# An antibody Fv against bacterial DksA

Our target is the RNA polymerase-binding transcription factor DksA: MSRASLSLLDLAGVKPYQMKKDEEYMNEEQILHFRKILNAWHEQIVEEASRTVAHMQDEVTNFPDPADRATQEEEFSLELRNRDRERKLMKKIEATLKKLDTDDFGYCDCCGEEIGIRRLEARPTADLCIDCKTLAEIREKQVAG

Our starting antibody Fv is: VH: QVQLVQSGAEVKKPGASVKVSCKASGYTFTSAYLHWVRQAPGQGLEWIGKIRPKKDTTHFNQKFEDRATLTVDRSTSTVYMELSSLRSEDTAVYYCAKLLYYMLLYWGQGTTVTVSS VL: DIQMTQSPSSLSASVGDRVTITCRTSGNIDDKLAWYQQKPGKAPKLLIYNADSLADAVPSRFSGSGSGTDYTLTISSLQPEDFATYYCQHADLYSLTFGGGTKVEIK

Predicted structure:
């Protein structure tokens, strides 16, 4: 069990899913399992976003000193990038929650292959199988480098 | 080796239906999408739709949604594309194809469908 | 759905010429674009994927470039076997779209 999988499973109050013999992939029980994980994760991100806003408002109102304001501006720049990450992640989680109500959850968006329960427990918003993800990551490396 | 083998040429009258088959081998048939693409004489490539045989999950080009049907026979690893209410504009070569990532890597040999009076 | 506009629709060129074909999309596709070559009576063959990556066994005279909404296929020195029709293509979960095609003819 990876550290990321344990963290999300612990957050949702569920144990790693145990496949029964001849169990159908992405049956109702499995979909419920992932709905619990995604809902818990969504609630955590919403709560974290609320604390970030409150922190930024308090910081701005409490520092009249120019040296403290320069430090505060750098801190706010970092906080704004963190908020952007949170918004993007929240959007991905919401899209994945919608996908749970379709026949497409748990399958690769490109080729249609099964992503796998273990991979989805570690990364519930995963939308590519390992083969397609490998091709995508090669592309990302070439562009970044 | 991935291999896609299609049924033979068809001649149909306007208003009829046609059913083209695509038999797949060399990969796990039930998991992957199989796509249908057509090409009228002297024209470009046009996507019709796709099916994932597991759960019969389909997505269609809106142009064909009311006339195209995709079905599967899992025992023979075969997908069928049926196009109803045929017109002369439906005269084309029909291809099945398999995608990896965003690429159509494997193509069937094509099935010529001719619609004429 | 993403619309794909390919230009020119046809061109005439000689062996050895540099040929450039463009594909413009109605929205940003994040370089998820493929190029195909098709010869008469044959199914299309993949040339380029991810906008600029050569497919296996494709000669190095073929190259792809571009980003966002504007993409280009280039043949640096046209060979006799390169007279064919070329298509750009994009796909997402719900749809797959081809450009209108570019026929490359011998002058």
């Amino acid at each position: 069990m990876s550290r990321a999988s344990l963290s999300l499973l612990d957050l949702a109050g569920v144990k790693p899913y145990q496949m029964k013999k001849d169990e159908e992939y992405m049956n109702e029980e499995q979909i419920l399992h992932f709905r619990k994980i995604l809902n818990a994760w969504h609630e955590q991100i919403v709560e974290e976003a609320s604390r970030t806003v409150a922190h930024m408002q308090d910081e701005v109102t409490n520092f009249p000193d120019p040296a403290d304001r320069a430090t505060q501006e750098e801190e706010f720049s970092l906080e704004l990038r963190n908020r952007d990450r949170e918004r993007k992640l929240m959007k991905k989680i919401e899209a994945t929650l919608k996908k749970l109500d379709t026949d497409d959850f748990g399958y690769c968006d490109c080729c249609g292959e099964e992503i796998g329960i273990r991979r989805l427990e570690a990364r519930p918003t995963a939308d590519l199988c390992i083969d397609c993800k490998t091709l995508a990551e090669i592309r990302e490396k070439q562009v970044a480098g | 080796q991935v291999q896609l083998v299609q049924s033979g040429a068809e001649v149909k009258k306007p208003g009829a239906s046609v059913k083209v088959s695509c038999k797949a081998s060399g990969y796990t048939f039930t998991s992957a999408y199989l796509h249908w693409v057509r090409q009228a004489p002297g024209q470009g490539l046009e996507w019709i739709g796709k099916i994932r045989p597991k759960k019969d999950t389909t997505h269609f080009n809106q142009k064909f949604e009311d006339r195209a049907t995709l079905t599967v026979d899992r025992s023979t690893s075969t997908v069928y594309m049926e196009l109803s209410s045929l017109r002369s504009e439906d005269t084309a070569v029909y291809y099945c194809a398999k995608l990896l990532y965003y690429m159509l890597l494997y193509w069937g040999q094509g099935t010529t469908v001719t619609v004429s009076s | 759905d993403i619309q794909m506009t390919q230009s020119p629709s046809s061109l005439s060129a000689s062996v050895g010429d540099r040929v450039t074909i463009t594909c413009r999309t109605s929205g940003n596709i994040d370089d998820k674009l493929a190029w195909y070559q098709q010869k008469p009576g044959k199914a299309p063959k993949l040339l380029i994927y991810n906008a600029d990556s050569l497919a296996d066994a494709v000669p190095s005279r073929f190259s792809g470039s571009g980003s966002g909404t504007d993409y280009t296929l280039t043949i640096s020195s046209l060979q006799p076997e390169d007279f064919a029709t070329y298509y750009c293509q994009h796909a997402d979960l719900y749809s797959l779209t081809f450009g209108g095609g570019t026929k490359v003819e011998i002058k």

The site is mostly loop. An acidic, cysteine-bearing stretch runs from the target's Asp103 to Glu114, beside a helix presenting Cys132, Leu135 and Ala136, with Arg139 just beyond. Numbering is sequential along each chain. Every structure and binding change here comes from computation, not laboratory measurement. We compare each step with the incumbent, the best design so far.

## The target's loop and neighboring helix

We begin with heavy-chain K54S and light-chain L93G and Y94H, and computed binding goes down. In the incumbent, Lys54 forms a salt bridge with the target's Glu114, Leu93 rests against Asp104 and Asp109, and Tyr94 makes no lasting contact. Shortening the first two may sacrifice those interactions, but the variant cannot be placed reliably.

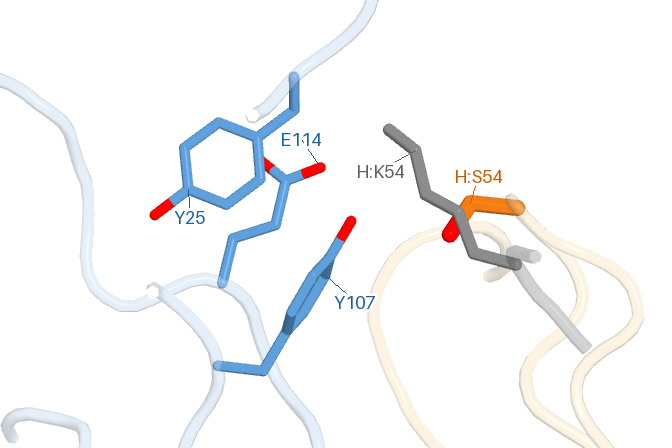
Heavy-chain K54S near Tyr107 and Glu114, with the old side chain gray, the new one orange and target residues blue. Only one of the repeated predictions is pictured each time, with dashes for its possible hydrogen bonds; a bond that most other predictions lack is treated as absent in the text.

Heavy-chain S31T, Y33N and Y101L are predicted to destabilize the complex. Ser31 lies against the target's Glu113. Tyr33 covers Cys111 and Gly112 and hydrogen-bonds to Asp104, while Tyr101 spans Cys110, Cys132, Leu135 and Ala136. The new pose is uncertain, though removing two broad rings plausibly costs packing.

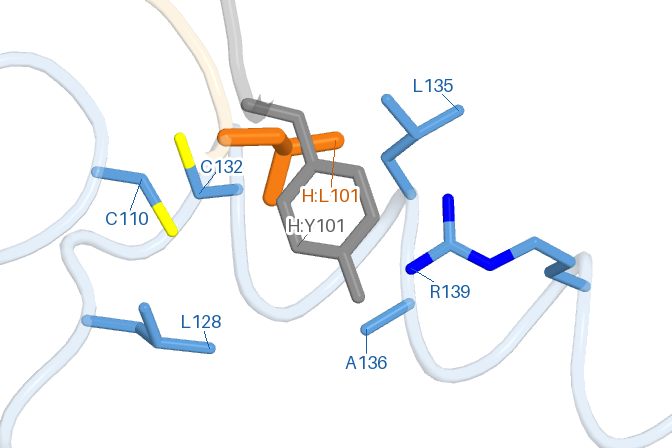
Heavy-chain Y101L beside the target's Cys110, Cys132, Leu135 and Ala136.

For heavy-chain S31A, T57E and Y101S, the predicted effect is negative, again without a dependable pose. Serine is too small to fill Tyr101's place, and glutamate brings negative charge to where Thr57 meets the target's Asp103. Either could contribute.

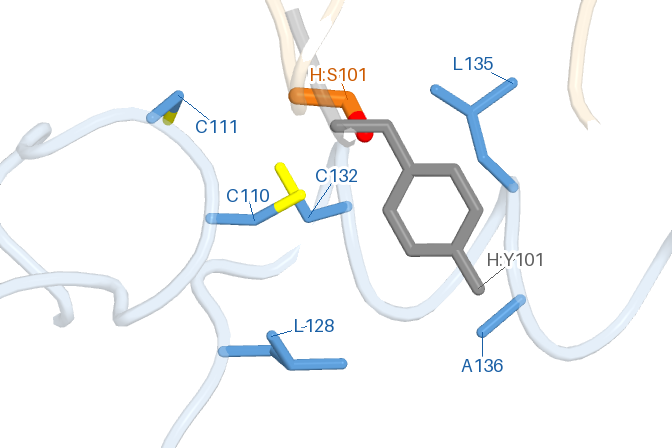
Heavy-chain Y101S near the target's Cys110, Cys132 and Leu135.

With heavy-chain S31A and L100I, computed binding also falls. One substitution removes a hydroxyl beside the target's Glu113, and the other shifts a branch point beside Leu135. No clear pose emerges to explain the cost of such modest changes.

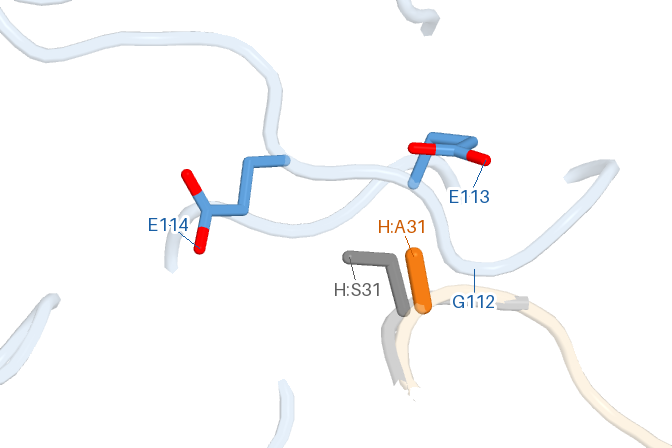
Heavy-chain S31A beside the target's Gly112, Glu113 and Glu114.

## The aspartates and the hydrophobic patch

Light-chain Y49F and L93K are predicted to stabilize the complex. Framework residue Phe49 reaches the target's Leu135, which the tyrosine did not steadily touch. Lys93 keeps leucine's packing on Asp104 and Asp109 and adds salt bridges to both, although it approaches the like-charged Lys99. Either substitution could outweigh the loss of heavy-chain Tyr33's hydrogen bond to Asp104. Both enter the incumbent.

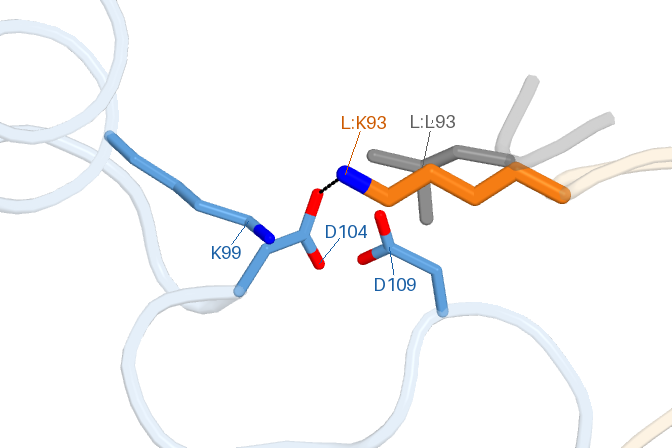
Light-chain L93K among the target's Lys99, Asp104 and Asp109.

Heavy-chain L100S and Y101P send computed binding sharply down, leaving no credible pose. Both original residues contact the target's Leu135. Their replacements offer less nonpolar surface, and proline may also distort CDR-H3.

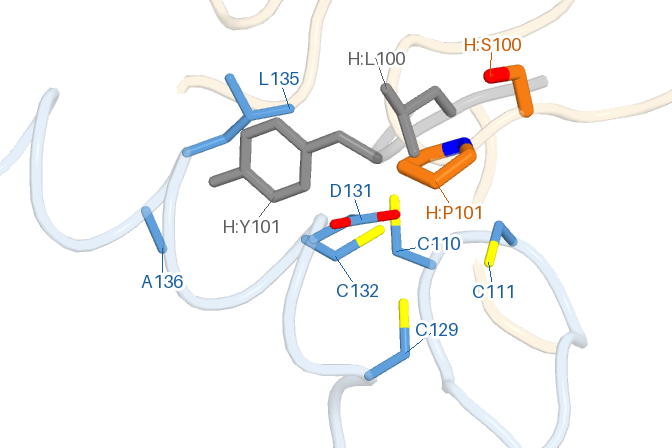
Heavy-chain L100S and Y101P near the target's Cys110, Cys132 and Leu135.

Next come heavy-chain S31K and Y101L with light-chain N50V, and the predicted effect is negative. Lys31 trades serine's hydrogen bonds to the target's backbone for a salt bridge with Glu114. Val50 stays against Arg139 but hydrogen-bonds there instead of to Leu135. Leu101 keeps Leu135 and Ala136 while losing Cys110 and Cys132, suggesting that the tyrosine ring helps by reaching both loop and helix.

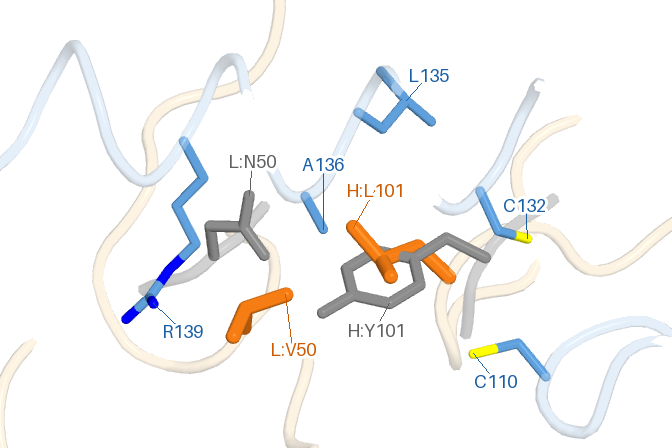
Heavy-chain Y101L and light-chain N50V near the target's Cys110, Leu135 and Arg139.

Heavy-chain Y101M with light-chain K93R is predicted to destabilize the complex severely. Flexible methionine may cover the target's cysteines poorly, and arginine, though still positive, is bulkier beside Asp104 and Asp109. Without a trustworthy pose, we cannot separate these possibilities.

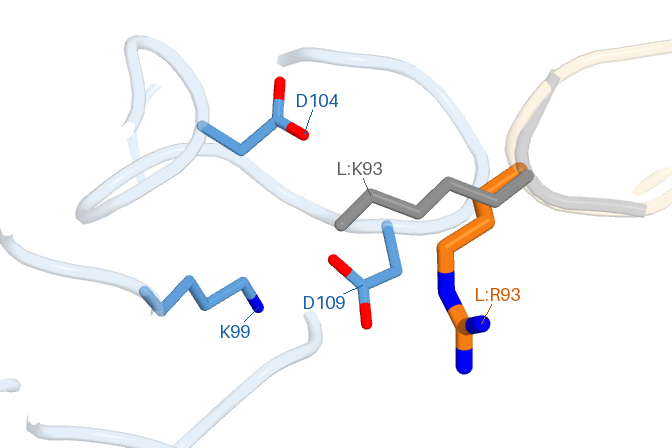
Light-chain K93R, laid onto the incumbent's pose, near the target's Lys99, Asp104 and Asp109.

Computed binding drops steeply with heavy-chain Y33F and L100F, and the pose is unresolved. Phenylalanine could in principle keep Tyr33's packing and backbone hydrogen bond with the target's Cys111. The missing hydroxyl may matter, or the larger residue at 100 may crowd Leu135.

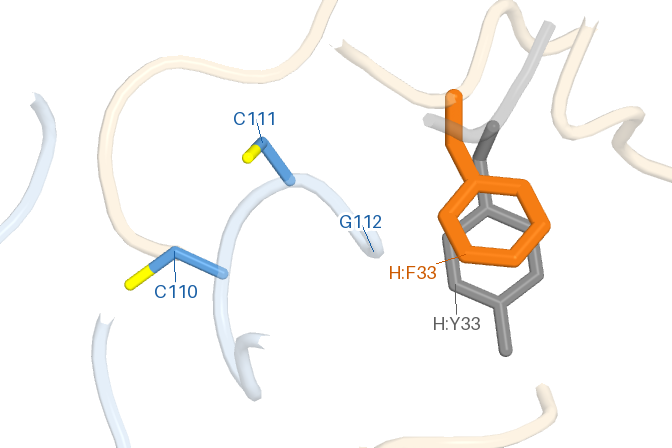
Heavy-chain Y33F beside the target's Cys110, Cys111 and Gly112.

For heavy-chain A32Y and light-chain K93N, the predicted effect is strongly negative. Ala32 only grazes the target's Cys111 to Glu113, where a tyrosine may not fit, and asparagine cannot form Lys93's salt bridges. Both explanations are tentative, since the variant's placement is uncertain.

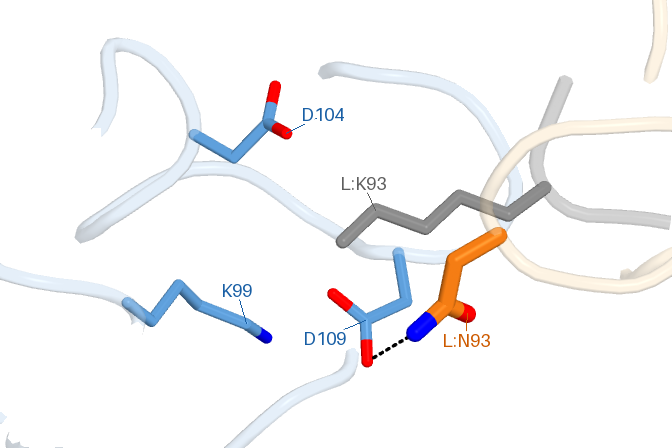
Light-chain K93N near the target's Lys99, Asp104 and Asp109.

Heavy-chain Y33Q, R52K and L100I lower computed binding greatly, with no reliable pose. Tyr33's ring over the target's Cys111 is gone, as is Arg52, which lies against Tyr107, and the side chain facing Leu135 changes shape. The loss of flat packing surfaces is one possible cause.

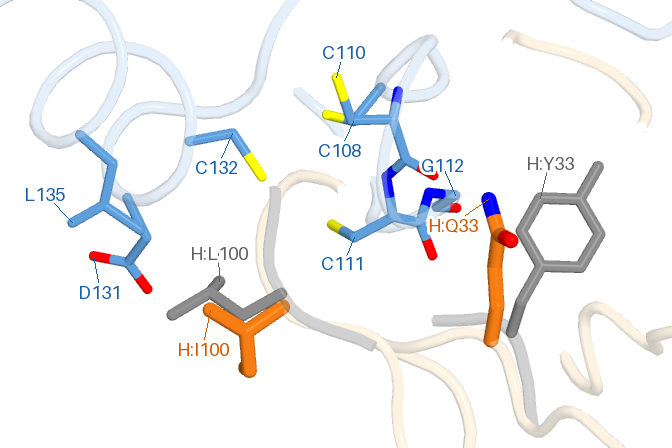
Heavy-chain Y33Q and L100I, laid onto the incumbent's pose, near the target's Cys111, Gly112 and Leu135.

## Around Asp104 and Tyr107

With heavy-chain K54N and T57R, computed binding goes up. Asn54 gives up the salt bridge to the target's Glu114, instead packing against Tyr107 and hydrogen-bonding to it. Arg57 reaches Asp104 with a salt bridge, where threonine had no persistent contact in the incumbent. Its length and charge appear to suit this acidic spot, though the pair shares the credit. We carry both forward.

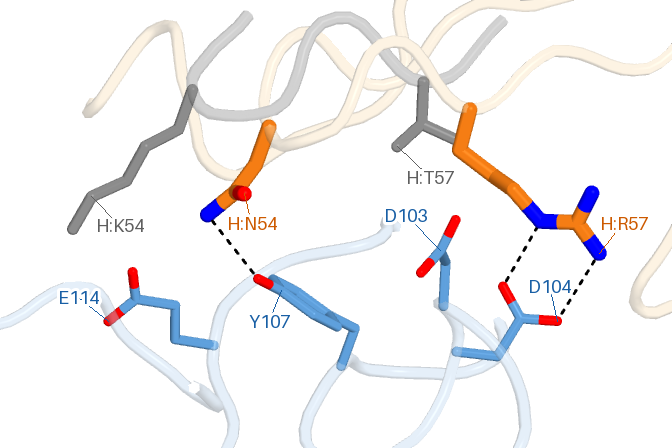
Heavy-chain K54N and T57R near the target's Asp104, Tyr107 and Glu114.

Heavy-chain S31N with light-chain S53V and K93L has a positive predicted effect. Asn31 keeps a backbone hydrogen bond with the target's Glu113 and adds packing there. Val53 exchanges a hydrogen bond to Gln142 for contact with Ile138, Arg139 and Glu140. The restored Leu93 loses both salt bridges but packs against Lys99, Asp104 and Asp109 without repulsion. With heavy-chain Arg57 now serving Asp104, the lysine's charge may be dispensable. All three join the incumbent.

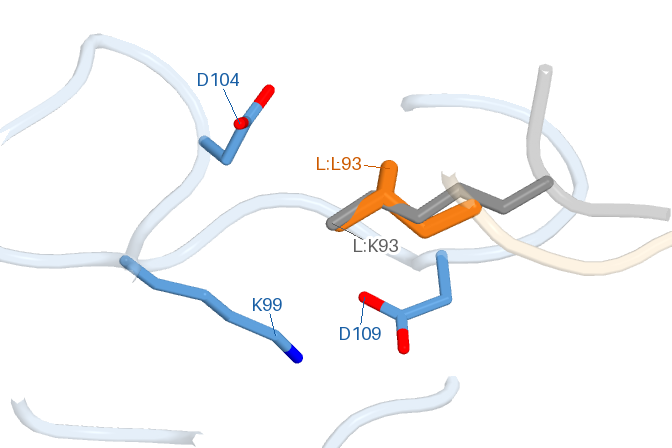
Light-chain K93L among the target's Lys99, Asp104 and Asp109.

Heavy-chain R57Y and light-chain L93V are predicted to destabilize the complex substantially. Tyr57 touches the target's Asp104 but cannot form a salt bridge, and the shorter Val93 reaches only Asp109. Heavy-chain His59 also loses its hydrogen bond to Asp104. Heavy-chain Arg52 takes up a salt bridge there, apparently without making up the difference.

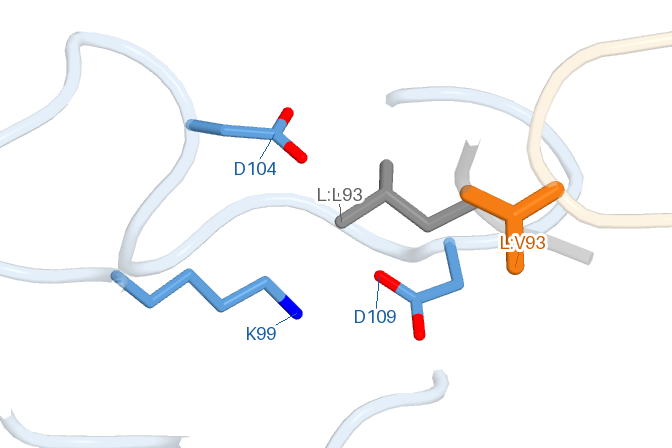
Light-chain L93V near the target's Lys99, Asp104 and Asp109.

Computed binding declines with heavy-chain Y102F and light-chain L93S. Phe102 settles against the target's Cys110, which the tyrosine only brushed, but Ser93 retains only Asp109. Heavy-chain His59 again lets go of Asp104. The parallel with valine suggests that position 93 needs reach.

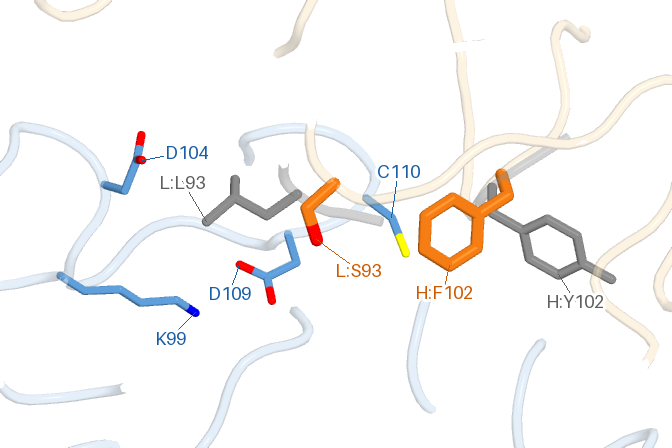
Heavy-chain Y102F and light-chain L93S near the target's Cys110, Asp104 and Asp109.

## The heavy-chain loops facing Glu113 and Leu135

Heavy-chain A32P, L100E and L105I are predicted to stabilize the complex, and we keep them. Pro32 packs against the target's Glu113 and may stiffen CDR-H1, although Asn31's backbone hydrogen bond disappears. Glu100 gives up the Leu135 contact, and position 105 has no steady contact before or after. The contacts explain little of this gain, but they caution against blaming earlier losses simply on Leu100's missing packing.

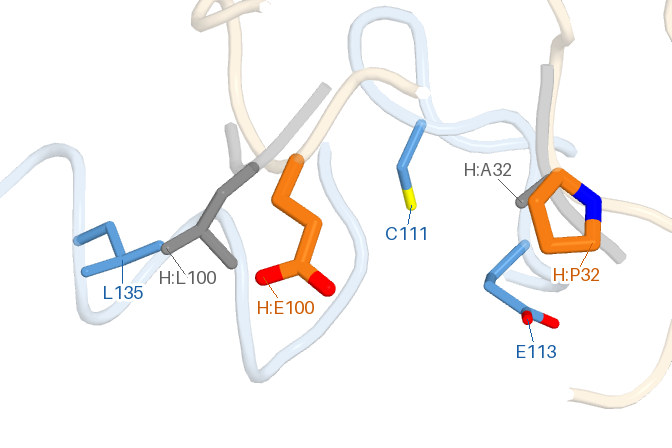
Heavy-chain A32P and L100E near the target's Cys111, Glu113 and Leu135.

## What this surface asks of a binder

That incumbent is the best design overall, with a confidently modelled interface and far better predicted binding than the start: VH: QVQLVQSGAEVKKPGASVKVSCKASGYTFTNPYLHWVRQAPGQGLEWIGKIRPNKDRTHFNQKFEDRATLTVDRSTSTVYMELSSLRSEDTAVYYCAKLEYYMLIYWGQGTTVTVSS VL: DIQMTQSPSSLSASVGDRVTITCRTSGNIDDKLAWYQQKPGKAPKLLIFNADVLADAVPSRFSGSGSGTDYTLTISSLQPEDFATYYCQHADLYSLTFGGGTKVEIK

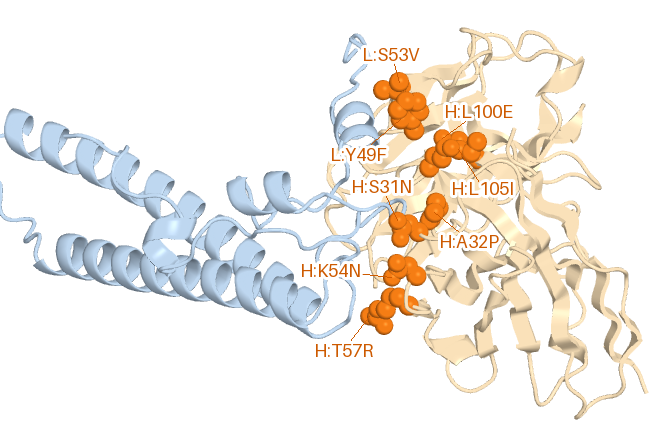
The final complex, with the target pale blue, the binder pale orange and side chains that differ from the start as orange spheres.

The predictions favor keeping two heavy-chain tyrosines: Tyr33 over the target's Cys111 and Gly112, and Tyr101 linking Cys110 to the helix. Every variant replacing either fares worse, although each carries other substitutions too.

Around the target's Asp103, Asp104 and Tyr107, they favor positive charge and hydrogen-bond donors, supplied by heavy-chain Arg52, Asn54, Lys55, Arg57 and His59. Light-chain 93 appears to need a side chain that reaches both Asp104 and Asp109, as leucine and lysine do, though the arginine variant warns that length is not enough. At the edges, heavy-chain Asn31 and Pro32 fit against Glu113, while light-chain Asn50 and Val53 provide hydrogen bonding and compact packing around Arg139.

The predictions argue against short residues at light-chain 93, acidic or aromatic residues at heavy-chain 57, and a bulky ring at heavy-chain 32. Because no step changes one residue alone, these preferences remain inferences from combinations.